# Replacements in an antibody Fv modelled against a DUF2922 protein

Target, a DUF2922 domain-containing protein from Bacillota (possibly a single domain of it): MNMPEIKATMVFERADGKKSTVSVSDADPAVTAAELNSAMDLILAKNVFAPDNNEFVKKISGKLISTTTQDFEMSV

Starting Fv: VH: EVQLVESGGGLVQPGGSLRLSCAASGFTLSFYAIHWVRQAPGKGLEWVAYIFAAVDSTDYADSVKGRFTISADTSKNTAYLQMNSLRAEDTAVYYCSREVVDSDLHIYNAYWGQGTLVTVSS VL: DIQMTQSPSSLSASVGDRVTITCRASQAIGSELAWYQQKPGKAPKLLIYAASNLASGVPSRFSGSGSGTDFTLTISSLQPEDFATYYCQSYYGGYTFGQGTKVEIK

Backbone model:
């Protein structure tokens, strides 16, 4: 049995109205909704200082995705 | 509890290389900007670099560009500072620090490690 | 990069004195400035963020003011534990520290 892979996904609206997704692989499985929300706020705050015209403008959603893989050894 | 622990400091000759580590616990490192800040003996604080791994953002002080590389390993919850072509003026205590954001989206460095000493000397 | 210039470089004061430290940015940075206290052998400690917001757990005798290019840290009544070096840091356009102000208690 393999340990689960934990992936966090955070969706933002851009200044042009389109969506962008930020993903983090190998997230701590103990991560909380409050921590994820705080990380999304930080992404917004730092992006506001960027010179790009398509900066993130608001949070849309956040998810923690757990994937478990079970490998079987097959007879030859 | 948020903790940052620096390691990898030591004595190195000019022109040598050294890699510092900043091991994080109590938070997912890639969700936050991690900074390196150094302080030469008897001198002030100097910002060195940051990494915000979730958005692949890095930046460096001019004094270290081209010689230092900041990186992160998300599976180890650790940031690294690779220091190449070291000079005597790189001698300092190196701190890692984590940014915090408030509800009005103000950013500041509230969490600091205790530092690791790098000495560049013949 | 933005340069941050602190004044004075050092000062001596008595317990109970009002102490004022200034920080000047080479260009306007809005209110994106923090103040730190550092005691010998210790990591910096955040005092003030966003120019005027007191960090959690910091005594109310500390205050910050200013915007644009000119900023002030004030200690309204200096205490013995306030012996330290104080740094400002810009968060606009970079992360530059001032050179520091050493406060010595007479």
């Amino acid at each position: 049995m393999n340990m689960p892979e934990i992936k966090a996904t955070m969706v933002f609206e851009r200044a042009d109205g389109k969506k962008s997704t930020v993903s983090v692989s190998d997230a701590d499985p103990a991560v909380t909704a409050a921590e994820l929300n705080s990380a999304m706020d930080l992404i917004l705050a730092k992006n506001v200082f960027a010179p790009d015209n398509n900066e993130f403008v608001k949070k849309i959603s956040g998810k923690l995705i757990s994937t478990t893989t079970q490998d079987f050894e097959m007879s030859v | 509890e948020v903790q940052l622990v620096e390691s990898g400091g030591g004595l190195v000759q000019p022109g040598g290389s050294l890699r510092l580590s900043c091991a994080a616990s109590g938070f997912t490192l890639s969700f936050y900007a991690i900074h390196w800040v150094r302080q030469a003996p008897g001198k002030g604080l100097e910002w060195v670099a940051y990494i915000f791994a979730a958005v692949d953002s890095t930046d460096y002080a001019d004094s270290v560009k081209g010689r230092f590389t900041i990186s992160a390993d998300t599976s180890k919850n650790t940031a690294y500072l690779q220091m190449n072509s070291l000079r005597a003026e790189d001698t300092a205590v190196y701190y890692c620090s984590r940014e915090v954001v408030d509800s009005d989206l103000h950013i500041y460095n509230a969490y600091w490690g205790q530092g690791t000493l790098v000495t560049v000397s013949s | 990069d933005i340069q941050m210039t602190q004044s004075p470089s050092s000062l001596s004061a008595s317990v109970g004195d009002r102490v004022t430290i200034t920080c000047r940015a080479s260009q306007a940075i809005g209110s994106e400035l923090a103040w730190y206290q550092q005691k010998p052998g210790k990591a910096p400690k955040l005092l003030i963020y966003a120019a005027s917001n007191l960090a959690s757990g910091v005594p109310s005798r500390f205050s910050g003011s200013g915007s644009g290019t000119d900023f002030t840290l004030t200690i309204s009544s200096l205490q013995p534990e306030d012996f330290a070096t104080y740094y400002c840091q810009s968060y606009y356009g970079g992360y530059t520290f001032g050179q520091g102000t050493k406060v010595e208690i007479k």

The starting site centred on a helical stretch of the target, from Glu35 to Lys46, and on neighbouring strand residues. The heavy chain (HC) supplied nearly all the contacts, while the light chain (LC) reached target Lys46. All structures and binding effects here were computed, and none was measured.

Numbering is sequential along each chain. Each variant was compared with the parent sequence, the best design up to that point.

## HC Tyr32Ile and LC Tyr95Phe

In the predictions, HC Tyr32Ile with LC Tyr95Phe appeared to compromise binding severely. HC Tyr32 (CDR-H1) had rested on target Glu35 and Leu42, and LC Tyr95 (CDR-L3) had hydrogen-bonded to target Lys46, which phenylalanine's side chain cannot do. The variant could not be placed reliably, and either replacement may have been responsible.

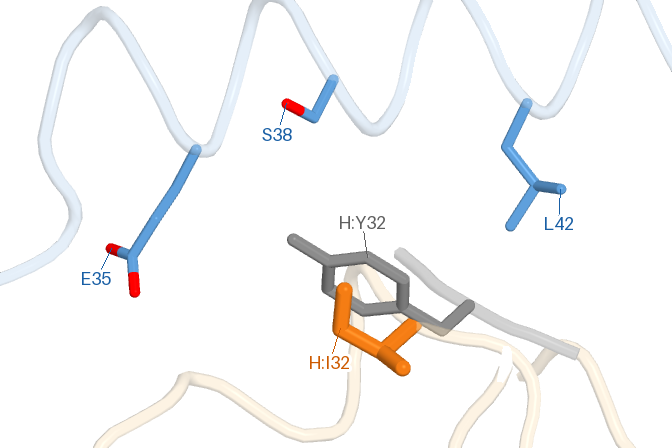
HC Tyr32Ile near target Glu35, Ser38 and Leu42, with the old side chain gray, the new one orange and target residues blue. In every panel, a dashed line is a polar contact in that particular model; the text goes by what most predictions agree on, which may be fewer bonds.

## HC Tyr32Asp and Phe52Met

The HC Tyr32Asp and Phe52Met changes seemed to hurt predicted binding badly, leaving no dependable pose. Aspartate may have been repelled by target Glu35, while methionine removed the CDR-H2 ring that had covered target Leu42, Ile43 and Lys46.

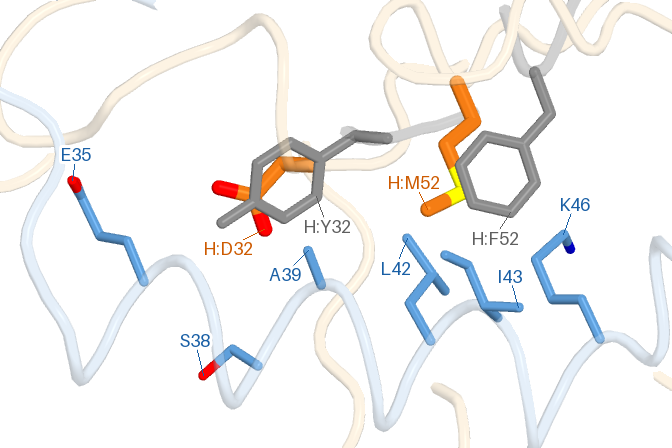
HC Tyr32Asp and Phe52Met with target Glu35, Leu42, Ile43 and Lys46.

## HC Phe31Pro and Tyr50Asn

With HC Phe31Pro and Tyr50Asn in place, predicted binding was far weaker than for the parent sequence. HC Phe31 had occupied a hydrophobic patch formed by target Ala8, Val24, Val31, Leu36 and Ala39, and HC Tyr50 had lain against target Lys46. Both smaller residues probably gave up packing, although the pose was too uncertain to show it.

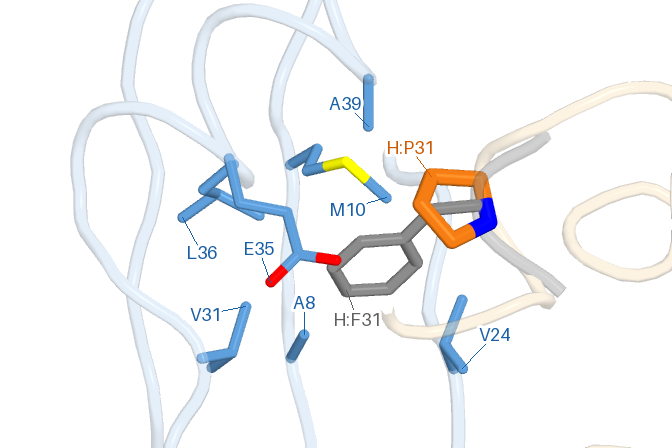
HC Phe31Pro, laid onto the earlier design's pose, among target Ala8, Val24, Val31 and Leu36.

## HC Phe52Glu and Val55Ser

HC Phe52Glu with Val55Ser appeared to compromise modelled binding heavily, and no convincing complex emerged. Both original side chains had touched target Ile43, with HC Val55 also reaching target Val22. Charged and polar groups were probably poor partners for this greasy surface.

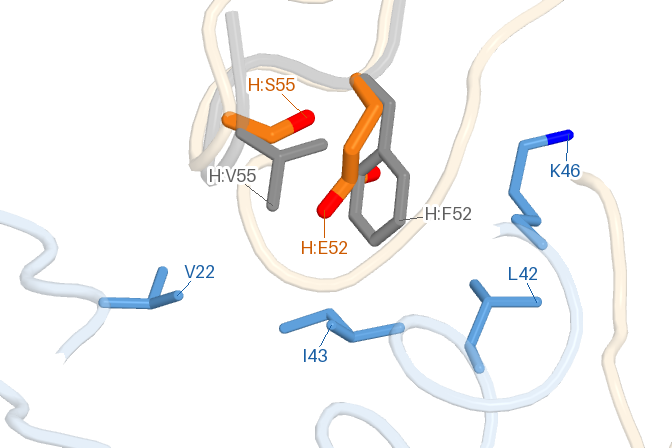
HC Phe52Glu and Val55Ser, laid onto the earlier design's pose, near target Val22, Leu42, Ile43 and Lys46.

## HC Asn109Phe

The HC Asn109Phe change seemed to help predicted binding and was carried forward. Neither residue at this CDR-H3 position touched the target consistently, so any effect was presumably indirect. HC Thr28 gained packing on target Asp28 and a further hydrogen bond to target Glu35, and HC Phe31 reached target Ala27. Contacts with target Val24, Leu42 and Lys46 thinned.

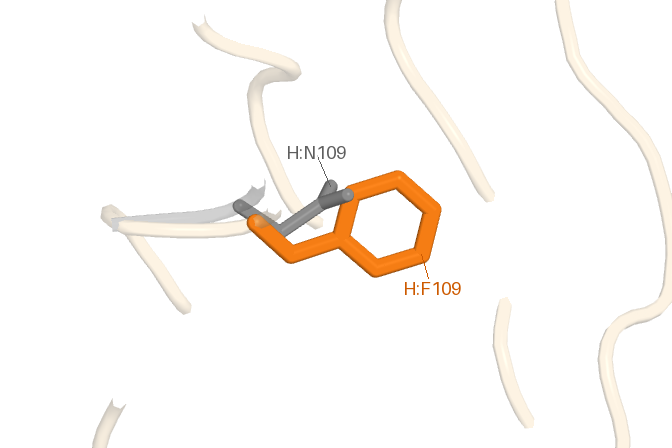
HC Asn109Phe, with the old binder laid onto the new pose and no target residue near enough to draw.

## HC Ser57Leu and Ile107Arg

With HC Ser57Leu and Ile107Arg in place, predicted binding was stronger, and this variant became the parent sequence. In CDR-H2, serine had only grazed target Val48, whereas leucine packed against both Val48 and Phe49. In CDR-H3, arginine kept isoleucine's contact with target Ala45 but brought a like charge near target Lys46. The added hydrophobic packing was the more plausible benefit, though it was not tested alone.

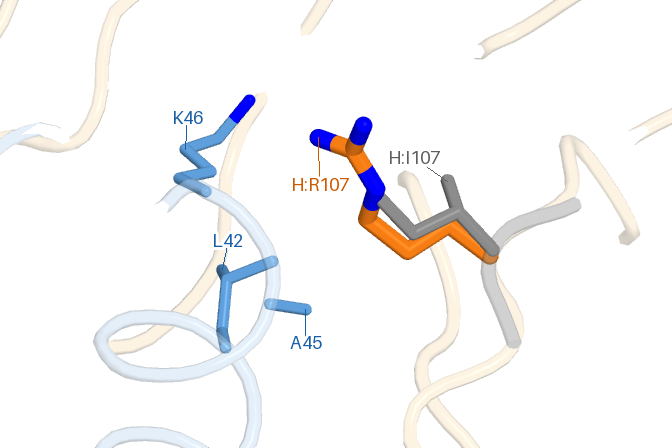
HC Ile107Arg beside target Leu42, Ala45 and Lys46.

## HC Phe52Tyr and Leu105Val

By prediction, HC Phe52Tyr with Leu105Val appeared to damage binding greatly, and no reliable pose was found. Tyrosine added a hydroxyl to a ring that had sat on nonpolar target Ala39, Leu42 and Ile43. Valine shortened a CDR-H3 side chain that had reached target Asp41 and Leu44. Either could have spoiled the fit.

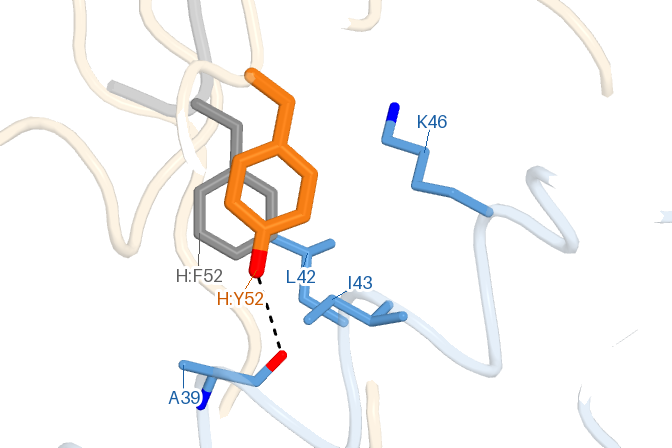
HC Phe52Tyr near target Ala39, Leu42, Ile43 and Lys46.

## HC His106Gly and Phe109Asn

The HC His106Gly and Phe109Asn changes seemed to do little to predicted binding and were not kept. Neither position held a lasting target contact before or after, though HC Phe52 and Arg107 gained packing on target Lys46. Restoring asparagine without evident cost suggested that HC Phe109 was dispensable here, unless the glycine compensated.

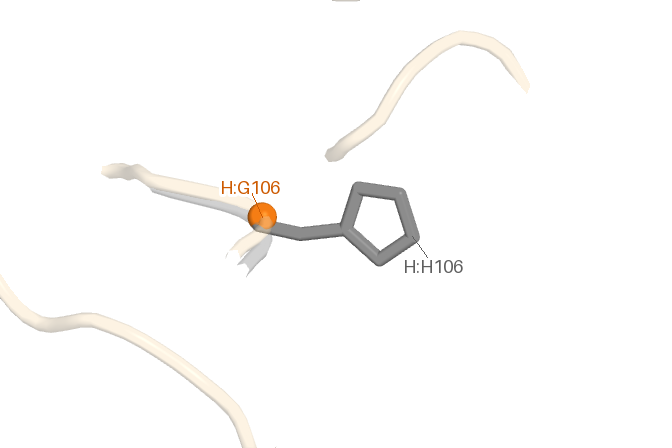
HC His106Gly, with no target residue near enough to draw.

## HC Val101Leu

With HC Val101Leu in place, modelled binding was much weaker than for the parent sequence. Leucine touched target Asp41 and Leu42 just as valine had, but HC Leu105 lost target Leu44. The longer side chain may have displaced CDR-H3, although the contacts hardly accounted for so large a drop.

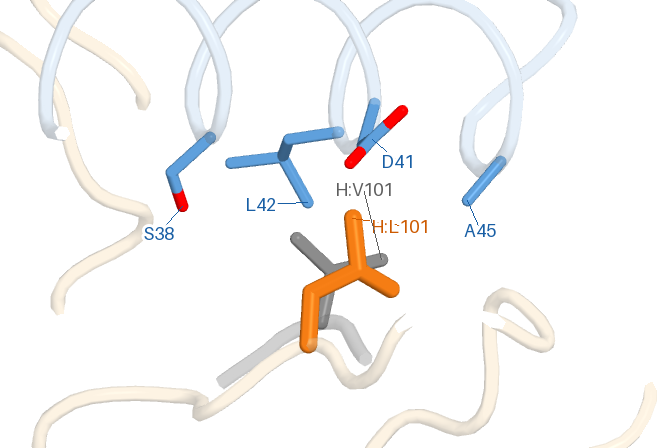
HC Val101Leu against target Ser38, Asp41, Leu42 and Ala45.

## HC Phe52Ile and Ala54Lys

HC Phe52Ile with Ala54Lys appeared to compromise predicted binding severely, giving no trustworthy pose. Isoleucine removed the ring from target Ala39, Leu42 and Ile43, while lysine put a long, charged side chain where alanine had met target Val24. Both plausibly mismatched the hydrophobic surface.

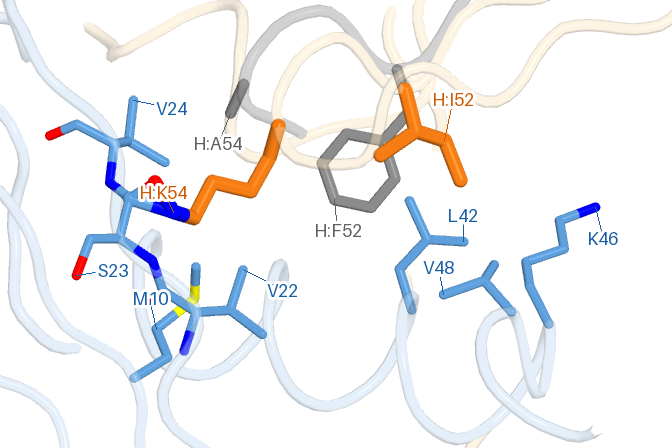
HC Phe52Ile and Ala54Lys near target Met10, Val22, Val24 and Leu42.

## HC Val101Pro and Arg107Pro

The HC Val101Pro and Arg107Pro changes seemed to hurt predicted binding. Valine's packing on target Asp41 and Leu42 dwindled to glancing contact with Ser38 and Asp41. HC Pro107 no longer held target Ala45, which HC Leu105 picked up. The prolines may have bent CDR-H3 out of its fit against the helix.

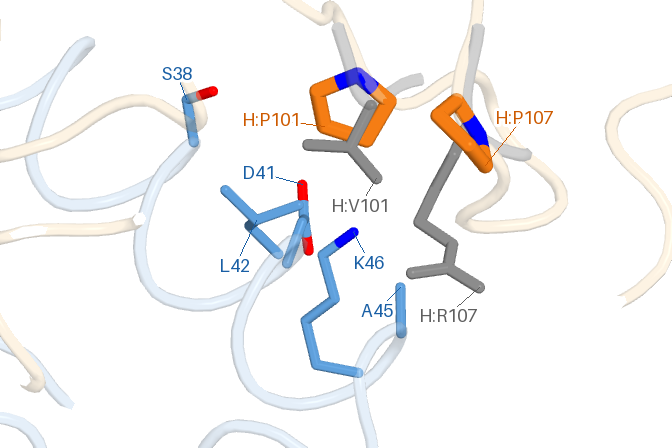
HC Val101Pro and Arg107Pro along target Asp41, Leu42, Ala45 and Lys46.

## HC Ser30Gln and LC Tyr91Phe

With HC Ser30Gln and LC Tyr91Phe in place, predicted binding was stronger, and both entered the parent sequence. The CDR-H1 serine had made no stable contact, but the longer glutamine hydrogen-bonded to the backbone of target Asp26 and Asp28 and packed on Ala27. Framework HC Thr74 also reached target Asp28. LC position 91 had no steady contact in either form, so the glutamine was the likelier contributor, though it was not isolated.

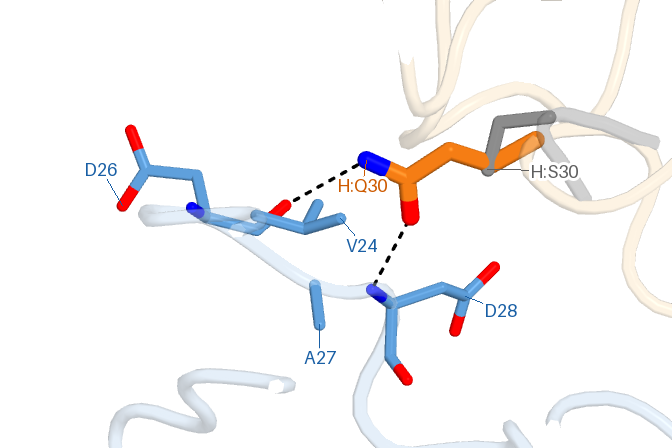
HC Ser30Gln beside target Val24, Asp26, Ala27 and Asp28.

## HC Arg107Leu

HC Arg107Leu appeared neutral for modelled binding and was not kept. Leucine preserved the contact with target Ala45 and removed the like charge near target Lys46, while HC Phe52 lost Lys46 and HC Glu99 lost target Leu42. The positive charge thus seemed neither necessary nor very costly.

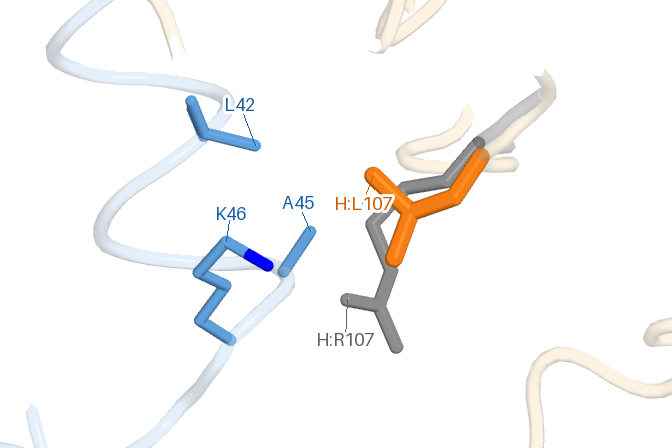
HC Arg107Leu beside target Leu42, Ala45 and Lys46.

## HC Thr28Met and Ala54Trp

The HC Thr28Met and Ala54Trp changes seemed to hurt predicted binding greatly. Where alanine had just brushed target Val24, tryptophan spread across Ala8, Met10, Val24, Ala27, Leu36 and Ala39, much of it the patch used by HC Phe31. Methionine lost threonine's hydrogen bonds to target Glu35, and HC Gln30 lost its hold on target Asp26 to Asp28. The extra packing apparently could not offset the disturbance to CDR-H1.

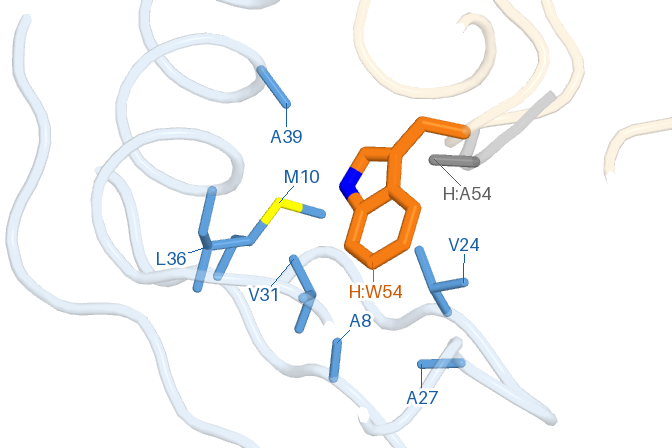
HC Ala54Trp among target Ala8, Met10, Val24, Leu36 and Ala39.

## HC Ala54Val

With HC Ala54Val in place, predicted binding was about the same, and the parent sequence stood. Valine packed more fully on target Val24, but HC Phe31 lost that contact, suggesting an even trade. HC Arg107 also gained target Leu42 and Lys46, without a net benefit.

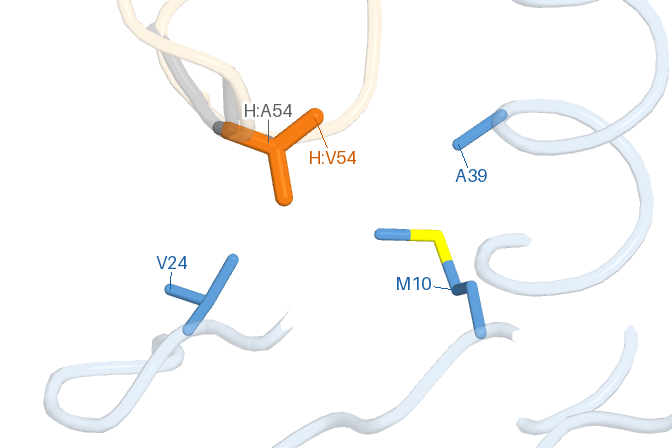
HC Ala54Val near target Met10, Val24 and Ala39.

## HC Phe31Leu and LC Tyr95Ile

In the predictions, HC Phe31Leu with LC Tyr95Ile appeared to weaken binding sharply. Leucine kept target Val31 and Ala39 and touched Glu35, but missed Ala8, Val24, Ala27 and Leu36. Isoleucine lost tyrosine's hydrogen bond to target Lys46. Both losses may have contributed.

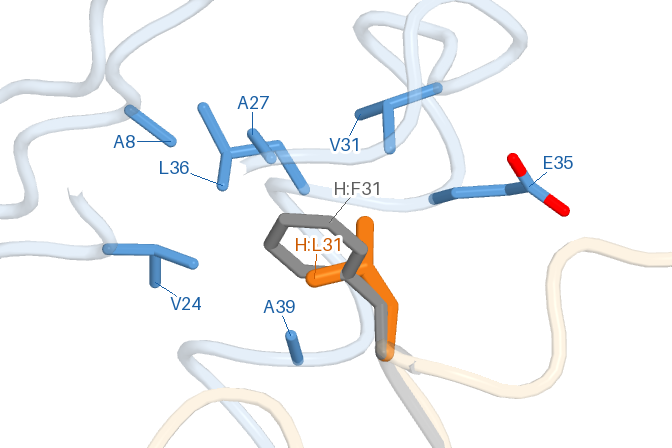
HC Phe31Leu among target Ala8, Val24, Val31, Leu36 and Ala39.

## The resulting design and what the target favors

The best design carried HC Ser30Gln, Ser57Leu, Ile107Arg and Asn109Phe with LC Tyr91Phe. Its interface was modelled with confidence, and its predicted binding far exceeded that of the starting Fv.

Final Fv: VH: EVQLVESGGGLVQPGGSLRLSCAASGFTLQFYAIHWVRQAPGKGLEWVAYIFAAVDLTDYADSVKGRFTISADTSKNTAYLQMNSLRAEDTAVYYCSREVVDSDLHRYFAYWGQGTLVTVSS VL: DIQMTQSPSSLSASVGDRVTITCRASQAIGSELAWYQQKPGKAPKLLIYAASNLASGVPSRFSGSGSGTDFTLTISSLQPEDFATYYCQSFYGGYTFGQGTKVEIK

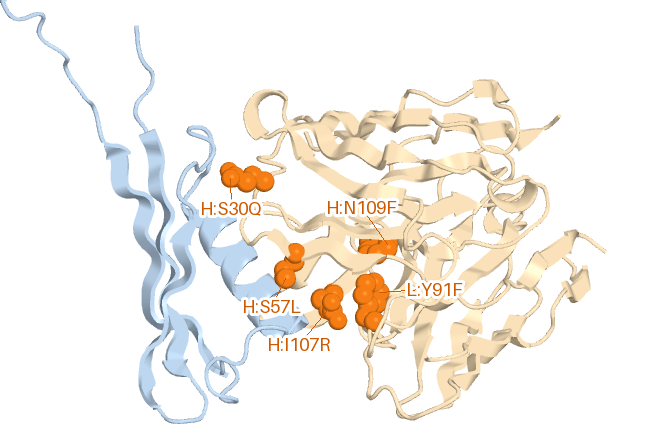
The final complex, with the target pale blue, the binder pale orange and side chains differing from the start as orange spheres.

The predictions favored hydrophobic coverage of the target helix and its surroundings: HC Phe31 in the patch around target Val24 and Leu36, HC Phe52 over target Leu42 and Ile43, and HC Val55 and Leu57 toward target Phe49. Compact HC Val101 and longer HC Leu105 lay against target Asp41, with HC Tyr32 on target Glu35.

Favored polar anchors flanked this packing. HC Thr28 hydrogen-bonded to target Glu35, and HC Gln30 to the target backbone at Asp26 and Asp28. Target Lys46 received a salt bridge from HC Glu99, a hydrogen bond from LC Tyr95 and packing from HC Tyr50. HC position 107 accepted arginine or leucine, and HC position 54 alanine or valine.

The predictions argued against replacing the interface aromatics, placing bulky or charged residues at HC position 54, or putting prolines in CDR-H3, although that evidence came from paired replacements. The clearest single warning was HC Val101Leu, where even a modest enlargement was predicted to cost heavily.